The target is a bacterial YegP family protein.

Target sequence: MSAYFKLFKASNGQYFFTLHSSGNHETVLNASETYHTKQGAQNGIDSVKSNAPAASNYTKQTDASGQYRFRLQAQNNKAIGVSEAYTTAQNRDNGITWVMNNAPGATTVDHT

Starting nanobody, numbered sequentially along the chain: EVQLVESGGGLVQAGGSLRLSCVASGITRDLLYMAWYRQPPGNERDWVATIERDRKKYADSVKGRFTVSRDNAKNTLYLQMNSLEPEDTATYYCWDLITDIWGQGTLVTVSS

Predicted structure:
């Protein structure tokens, strides 16, 4: 399975990235913020790639409405990515495993 | 440090409207991933609405009556509540997904 980051300009003129599965192009992880520069967004992508392999960098979130999510955090405990919502905890956990395995090797598609 | 402060709650007659505000401080990023929850007296918190980048989602019980929005220039999240019913009585909380921080809440009481 392969993955790619999409790097693009958000509607406010700032930069943003998302991580996608190559198979179905669905978004698995979204940047936690927009970036003032393209290099800032690229640094965010690099941070996702370097932090993704360690399970301890993930925080799980579960709400009363049945939405399951996770966040990926950098070394300073700042969130760098946030998942889409999942309807089951198992699918959320599978999403974490997928990011751990696939983000480090993902290429970047520059849509700017 | 990150802090969320809700306001705009109060006593309102059934059929009335209120707009709640949630002001974020200590956050330098755009408020991309935010939600409203409510806690009816003696009950657990229920999800109300979510705003994720440009997407808005609502609990079935509030669809068509409540609208979530955001003003990034003011670091403020809003919940416009129309056609209020006594069942909407609750303490309303805003929540920032990225930091997992909750506000202190604002009480809405809807009388018949």
């Amino acid at each position: 399975m392969s993955a790619y980051f999409k790097l693009f300009k958000a509607s406010n003129g700032q930069y943003f990235f998302t991580l996608h599965s190559s198979g179905n192009h669905e978004t698995v992880l979204n940047a936690s913020e927009t970036y003032h520069t393209k290099q800032g967004a690229q640094n965010g992508i690099d941070s996702v790639k370097s932090n993704a392999p360690a399970a301890s960098n993930y925080t799980k979130q579960t709400d009363a409405s049945g939405q399951y999510r996770f966040r990926l955090q950098a070394q300073n405990n700042k969130a760098i990515g946030v998942s889409e919502a999942y309807t089951t905890a198992q699918n959320r956990d599978n999403g974490i495993t997928w990011v751990m395995n696939n983000a480090p090797g993902a290429t970047t598609v520059d849509h700017t | 440090e990150v802090q969320l402060v809700e306001s705009g709650g109060g006593l309102v007659q059934a059929g009335g409207s209120l707009r709640l505000s949630c002001v974020a401080s200590g956050i330098t990023r755009d408020l991309l991933y935010m939600a409203w929850y409510r806690q009816p007296p003696g009950n657990e918190r229920d999800w109300v609405a979510t705003i994720e980048r440009d997407r808005k989602k609502y609990a079935d019980s509030v669809k068509g009556r409540f609208t979530v929005s955001r003003d990034n220039a003011k670091n403020t999240l809003y919940l416009q509540m129309n056609s209020l019913e006594p069942e909407d009585t609750a303490t309303y909380y805003c929540w920032d997904l990225i930091t997992d921080i909750w506000g202190q809440g604002t009480l809405v009481t809807v009388s018949s």

All structures and binding changes here come from a computational model's assessment of predicted interfaces, not from measurement.

## Step 1: L32->G

Binder L32, in CDR1, rests against target E33. With glycine in its place, predicted affinity decreases, and the starting nanobody remains the working design. The model cannot place the variant reliably, perhaps because glycine removes the side-chain contact and loosens the loop.

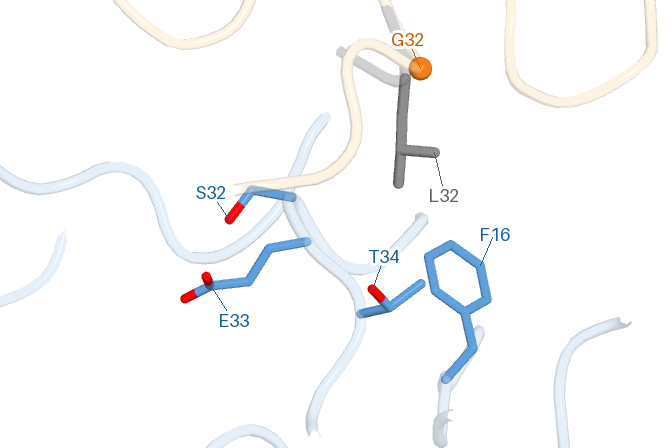
L32->G on the earlier pose near target F16, E33 and T34, with the old side chain gray, the new residue orange and target residues blue. Dashes in these pictures mark polar contacts in a single prediction; only those that persist from model to model count as bonds in the text.

## Step 2: R53->F/L97->I/I98->L

In CDR2, R53 contacts target F16. In CDR3, L97 lies against target R69 and V82, and I98 against target S32 and V82. The three changes are predicted to be tolerated, with no clear gain, and are not kept. F53 adds target F8 and A10, I97 loses target V82, and L98 keeps the old contacts, so gains and losses may cancel.

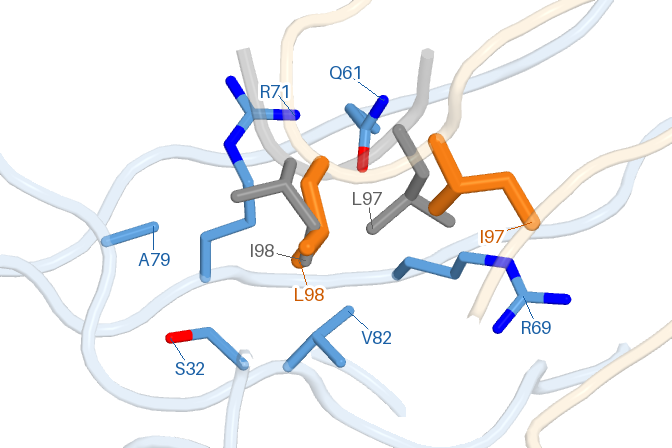
L97->I/I98->L near target S32, R69, R71 and V82.

## Step 3: L32->N

Asparagine replaces the CDR1 leucine that touches target E33. By the model, the variant is less likely to bind, and it is dropped. No dependable pose emerges. Asparagine is near leucine in size but polar, which suggests that the position needs nonpolar surface.

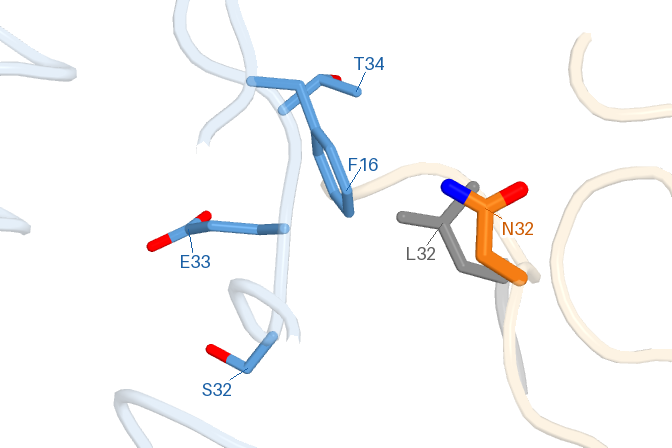
L32->N on the earlier pose, beside target F16, E33 and T34.

## Step 4: K56->L/I98->V/D100->P

K56 in CDR2 has no consistent target contact. In CDR3, I98 meets target S32 and V82 and makes a backbone hydrogen bond to target R71, while D100 grazes target Q61 and R71. Predicted affinity increases, and this becomes the working design.

P100 now sits against target R71, V98 retains only target S32, and L56 still has no steady partner. Framework Y37 and W47 gain hydrogen bonds to target Q61 and S65, respectively, while L97 loses its bond to Q61. Proline may stiffen CDR3 and valine may ease crowding, but this step cannot separate the three changes.

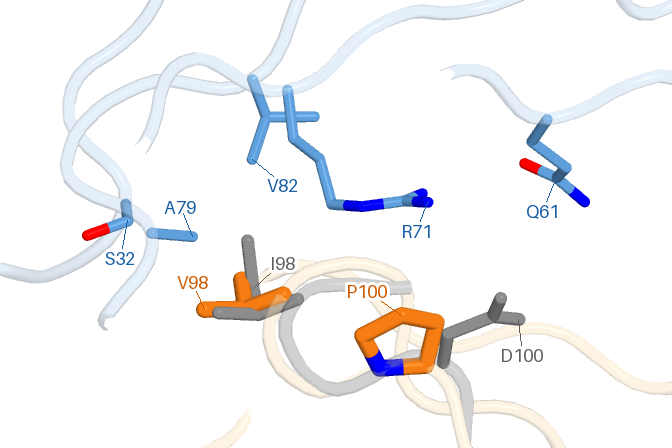
I98->V/D100->P with target S32, Q61, R71 and V82.

## Step 5: R53->V

Binder R53 lies against target F16 and hydrogen-bonds to target N30. Valine is computed to be unfavorable, so arginine stays. V53 keeps the F16 contact but cannot form the side-chain hydrogen bond, and binder Y37 loses its bond to target Q61. These losses may outweigh a new salt bridge between binder K57 and target E84.

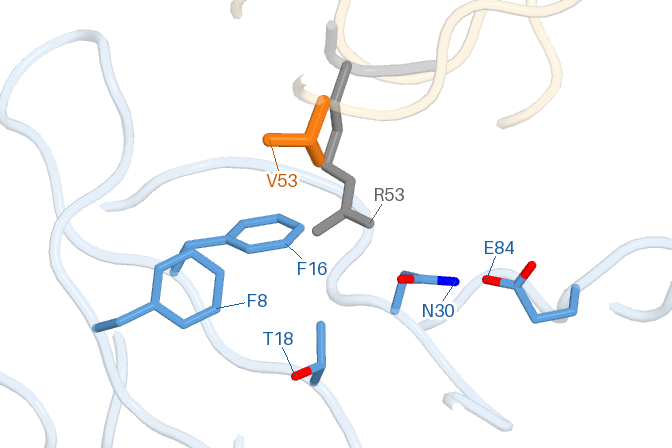
R53->V among target F8, F16 and N30.

## Step 6: Y33->L

Y33 in CDR1 contacts target N30 and S32 and hydrogen-bonds to the backbone of target A31. Leucine is predicted to stabilize the complex and is carried forward. L33 gives up that bond and settles against target N30 and V82, while binder L32 reaches target T34 and binder E44 reaches target A64. A smaller aliphatic side chain probably fits better beside the nonpolar V82.

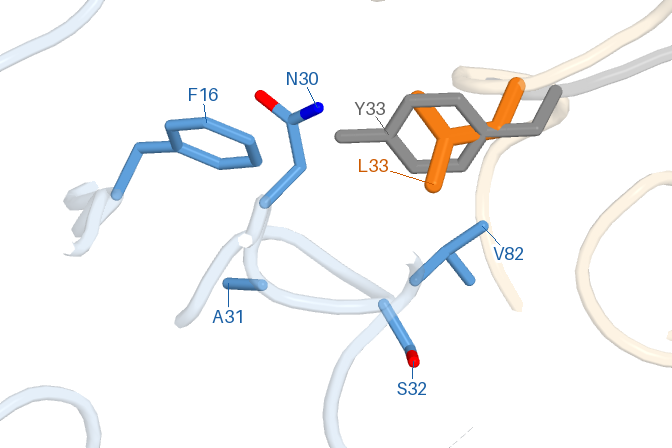
Y33->L with target N30, A31, S32 and V82.

## Step 7: P100->G

P100 in CDR3 leans on target R71. Predicted affinity decreases sharply with glycine, and proline is retained. G100 only brushes R71, and binder W47 and L97 lose their backbone hydrogen bonds to the target. The loop likely misses both the surface and the rigidity of the proline ring.

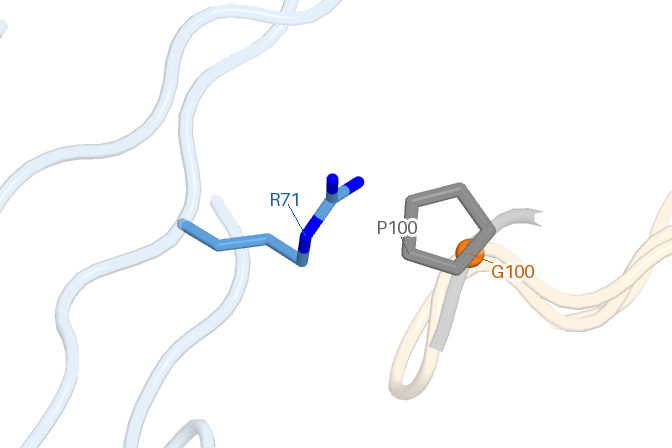
P100->G next to target R71.

## Step 8: E52->Q/R55->L/V98->I

In CDR2, E52 forms a salt bridge with target R69 and R55 has no lasting contact. In CDR3, V98 touches target S32. The combination is predicted to be severely damaging and is discarded. The model finds no convincing bound arrangement. Losing the charge opposite R69 could contribute, as could extra bulk at position 98.

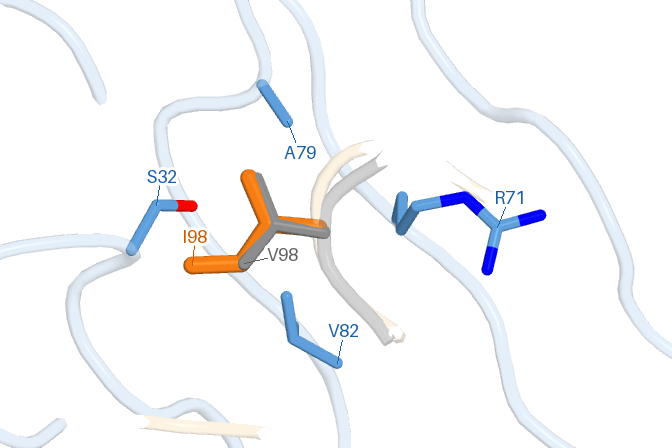
V98->I on the earlier pose, near target S32, R71 and V82.

## Step 9: L33->A

Binder L33 sits against target N30 and V82. With alanine, the nanobody is far less likely to bind, by the model, so leucine stays. The variant's placement is uncertain. A lone methyl group probably leaves empty the space that leucine or tyrosine fills.

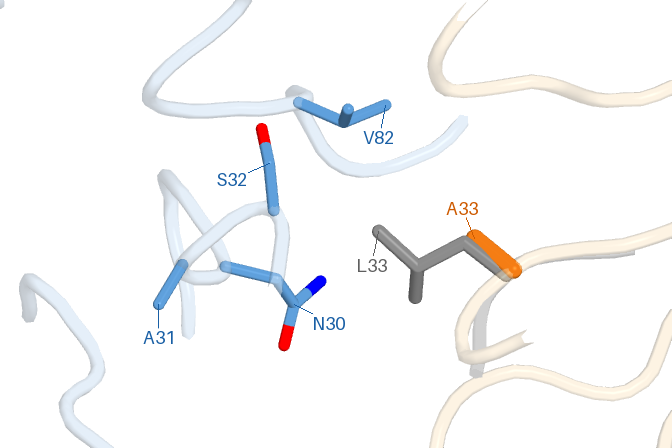
L33->A on the earlier pose, facing target N30, S32 and V82.

## Step 10: R29->H

R29 in CDR1 lies against target E33. Histidine is predicted to destabilize the complex and is not adopted. H29 still touches E33, but binder L32 loses target F16, and binder L97 loses its backbone bond to target R71. Arginine's length and positive charge may suit the acidic neighbor better, although no salt bridge is modelled.

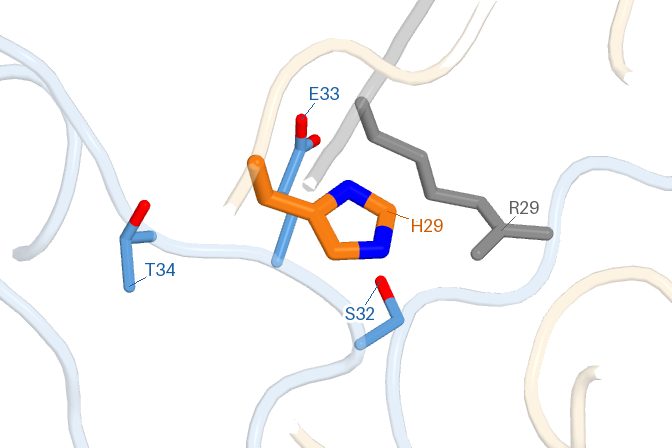
R29->H beside target S32, E33 and T34.

## Step 11: L32->N/W95->Y/L97->H

Binder L32 contacts target F16, E33 and T34. In CDR3, W95 rests on target Q61, and L97 meets target R69 and makes a backbone bond to target R71. Together the changes are computed to be highly unfavorable, and the working design stands. No reliable pose results. L32->N was unfavorable alone in an earlier design, but each change's share here is unknown.

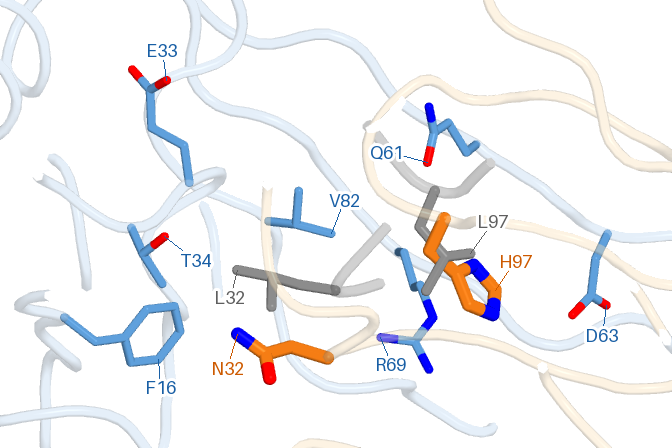
L32->N/L97->H with target F16, E33, Q61 and R69.

## Step 12: L33->K/E52->Y/R53->V

Binder L33 touches target N30 and V82, E52 pairs with target R69, and R53 lies against target F8 and F16. Predicted affinity decreases steeply, and none of the changes is kept. The model cannot settle on a complex. Plausibly, a charge beside V82, a lost salt bridge and less cover for the phenylalanines all contribute.

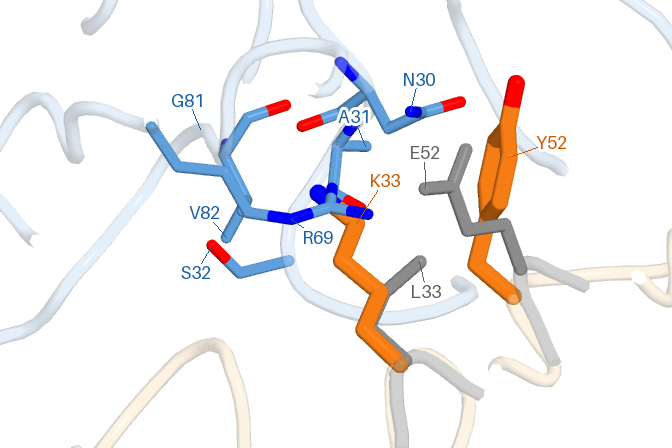
L33->K/E52->Y on the earlier pose, near target N30, R69 and V82.

## Step 13: R53->S

Serine replaces the CDR2 arginine that spans target F8 and F16. The change is predicted to be very damaging and is rejected. S53 reaches only F16, and binder L97 loses its backbone bond to target R71. Like valine, serine seems too short for this aromatic patch, and it offers even less nonpolar surface.

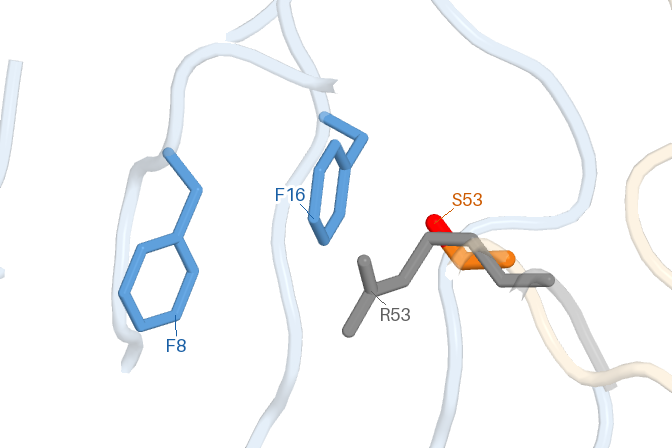
R53->S against target F8 and F16.

## Step 14: W95->Q

W95 in CDR3 rests on target Q61. Glutamine is predicted to be advantageous and joins the working design. Q95 makes only glancing contact with Q61, binder E44 loses target A64, and binder L97 loses its backbone bond to target R71. The contacts do not explain the gain.

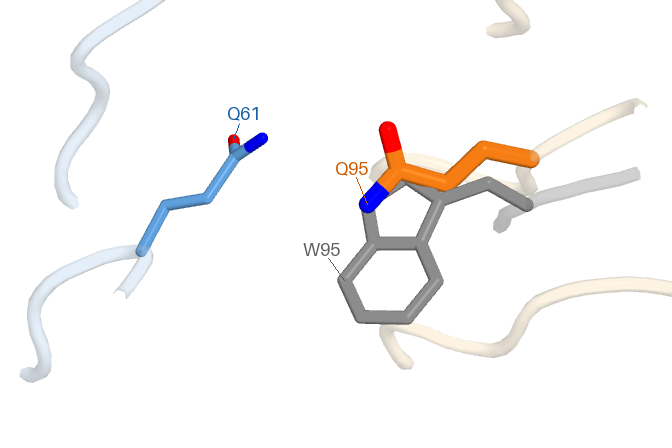
W95->Q beside target Q61.

## Step 15: V98->H

Binder V98 sits against target S32. Histidine is predicted to destabilize the complex greatly, so valine remains. The variant has no trustworthy pose, possibly because the larger, polar ring cannot fit where valine does.

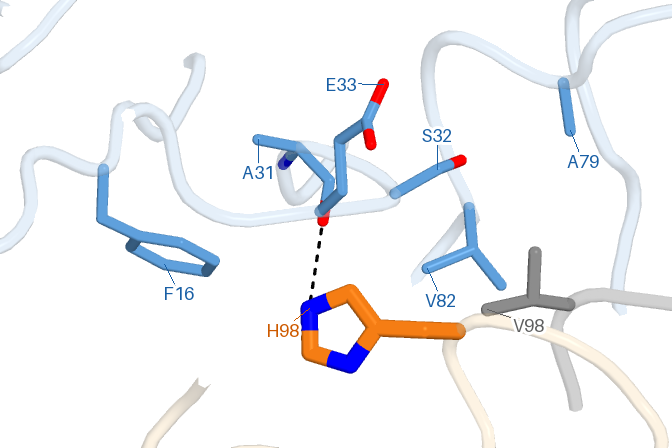
V98->H near target S32, A79 and V82.

## Step 16: R53->Y

Binder R53 contacts target F8 and F16. With tyrosine, predicted affinity increases, and the change is kept. Y53 lies against target F16 and N30 and hydrogen-bonds to the backbone of target A31. Binder E52 gains a hydrogen bond to target N30, while L33 and R55 reach target S32 and T27, respectively. Tyrosine likely suits the site by offering both a ring for F16 and a hydroxyl for the backbone.

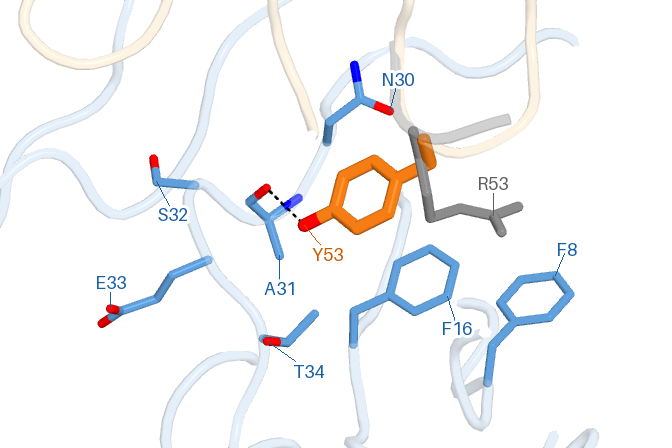
R53->Y with target F8, F16, N30 and A31.

## Step 17: V98->I

Isoleucine adds one carbon to binder V98, which touches target S32. The change is computed to be strongly unfavorable and is not kept. I98 still meets S32, but binder L33 no longer does. This suggests a tight space in which extra bulk displaces a neighbor, and that valine contributed to the gain in step 4.

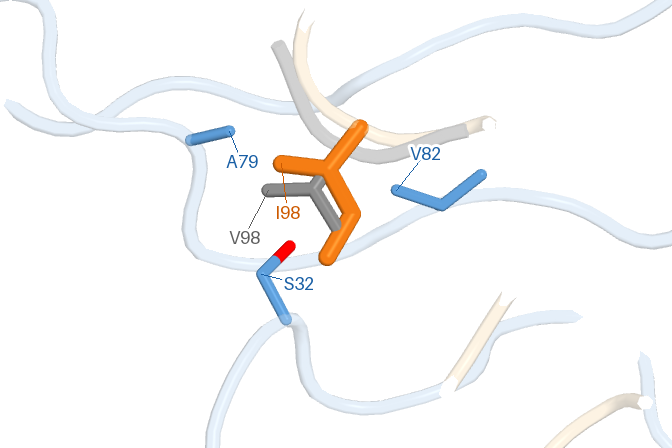
V98->I beside target S32, A79 and V82.

## The final design and what the target favors

The best design comes from step 16 and carries Y33->L/R53->Y/K56->L/W95->Q/I98->V/D100->P. Its predicted affinity is far higher than that of the starting nanobody, and its interface is modelled with confidence.

Final sequence: EVQLVESGGGLVQAGGSLRLSCVASGITRDLLLMAWYRQPPGNERDWVATIEYDRLKYADSVKGRFTVSRDNAKNTLYLQMNSLEPEDTATYYCQDLVTPIWGQGTLVTVSS

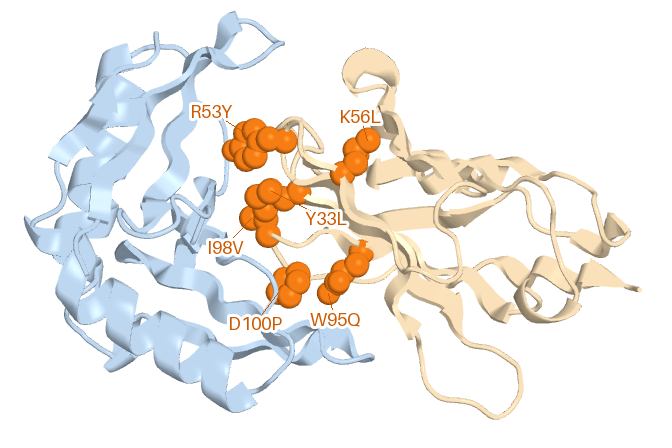
The final complex, with the target pale blue, the binder pale orange and side chains that differ from the start as orange spheres.

The predictions favor a binder that fits closely around target F16, N30 to E33, and V82. Binder position 53 does best with tyrosine, which combines aromatic packing with a hydrogen bond. Position 33 prefers a medium aliphatic side chain, leucine, and position 98 a compact one, valine. Near target E33, the model favors keeping the long, positive R29 and the nonpolar L32.

A second set of contacts centers on target Q61, R69 and R71. Proline is favored at binder position 100, against Q61 and R71. Binder E52 pairs with R69 and L97 lies against it, though neither was changed alone. Framework Y37 and W47, both untested, add aromatic contacts around target D63, A64 and Q67. Glutamine is preferred to tryptophan at binder position 95 for no evident structural reason, and any contribution from binder L56 is unresolved.

The predictions argue against glycine at binder positions 32 and 100, asparagine at 32, histidine at 29, short side chains at 33 and 53, and isoleucine or histidine in place of valine at 98. Removing the charge at 52 also looks risky, since both combinations that do so sharply decrease predicted affinity.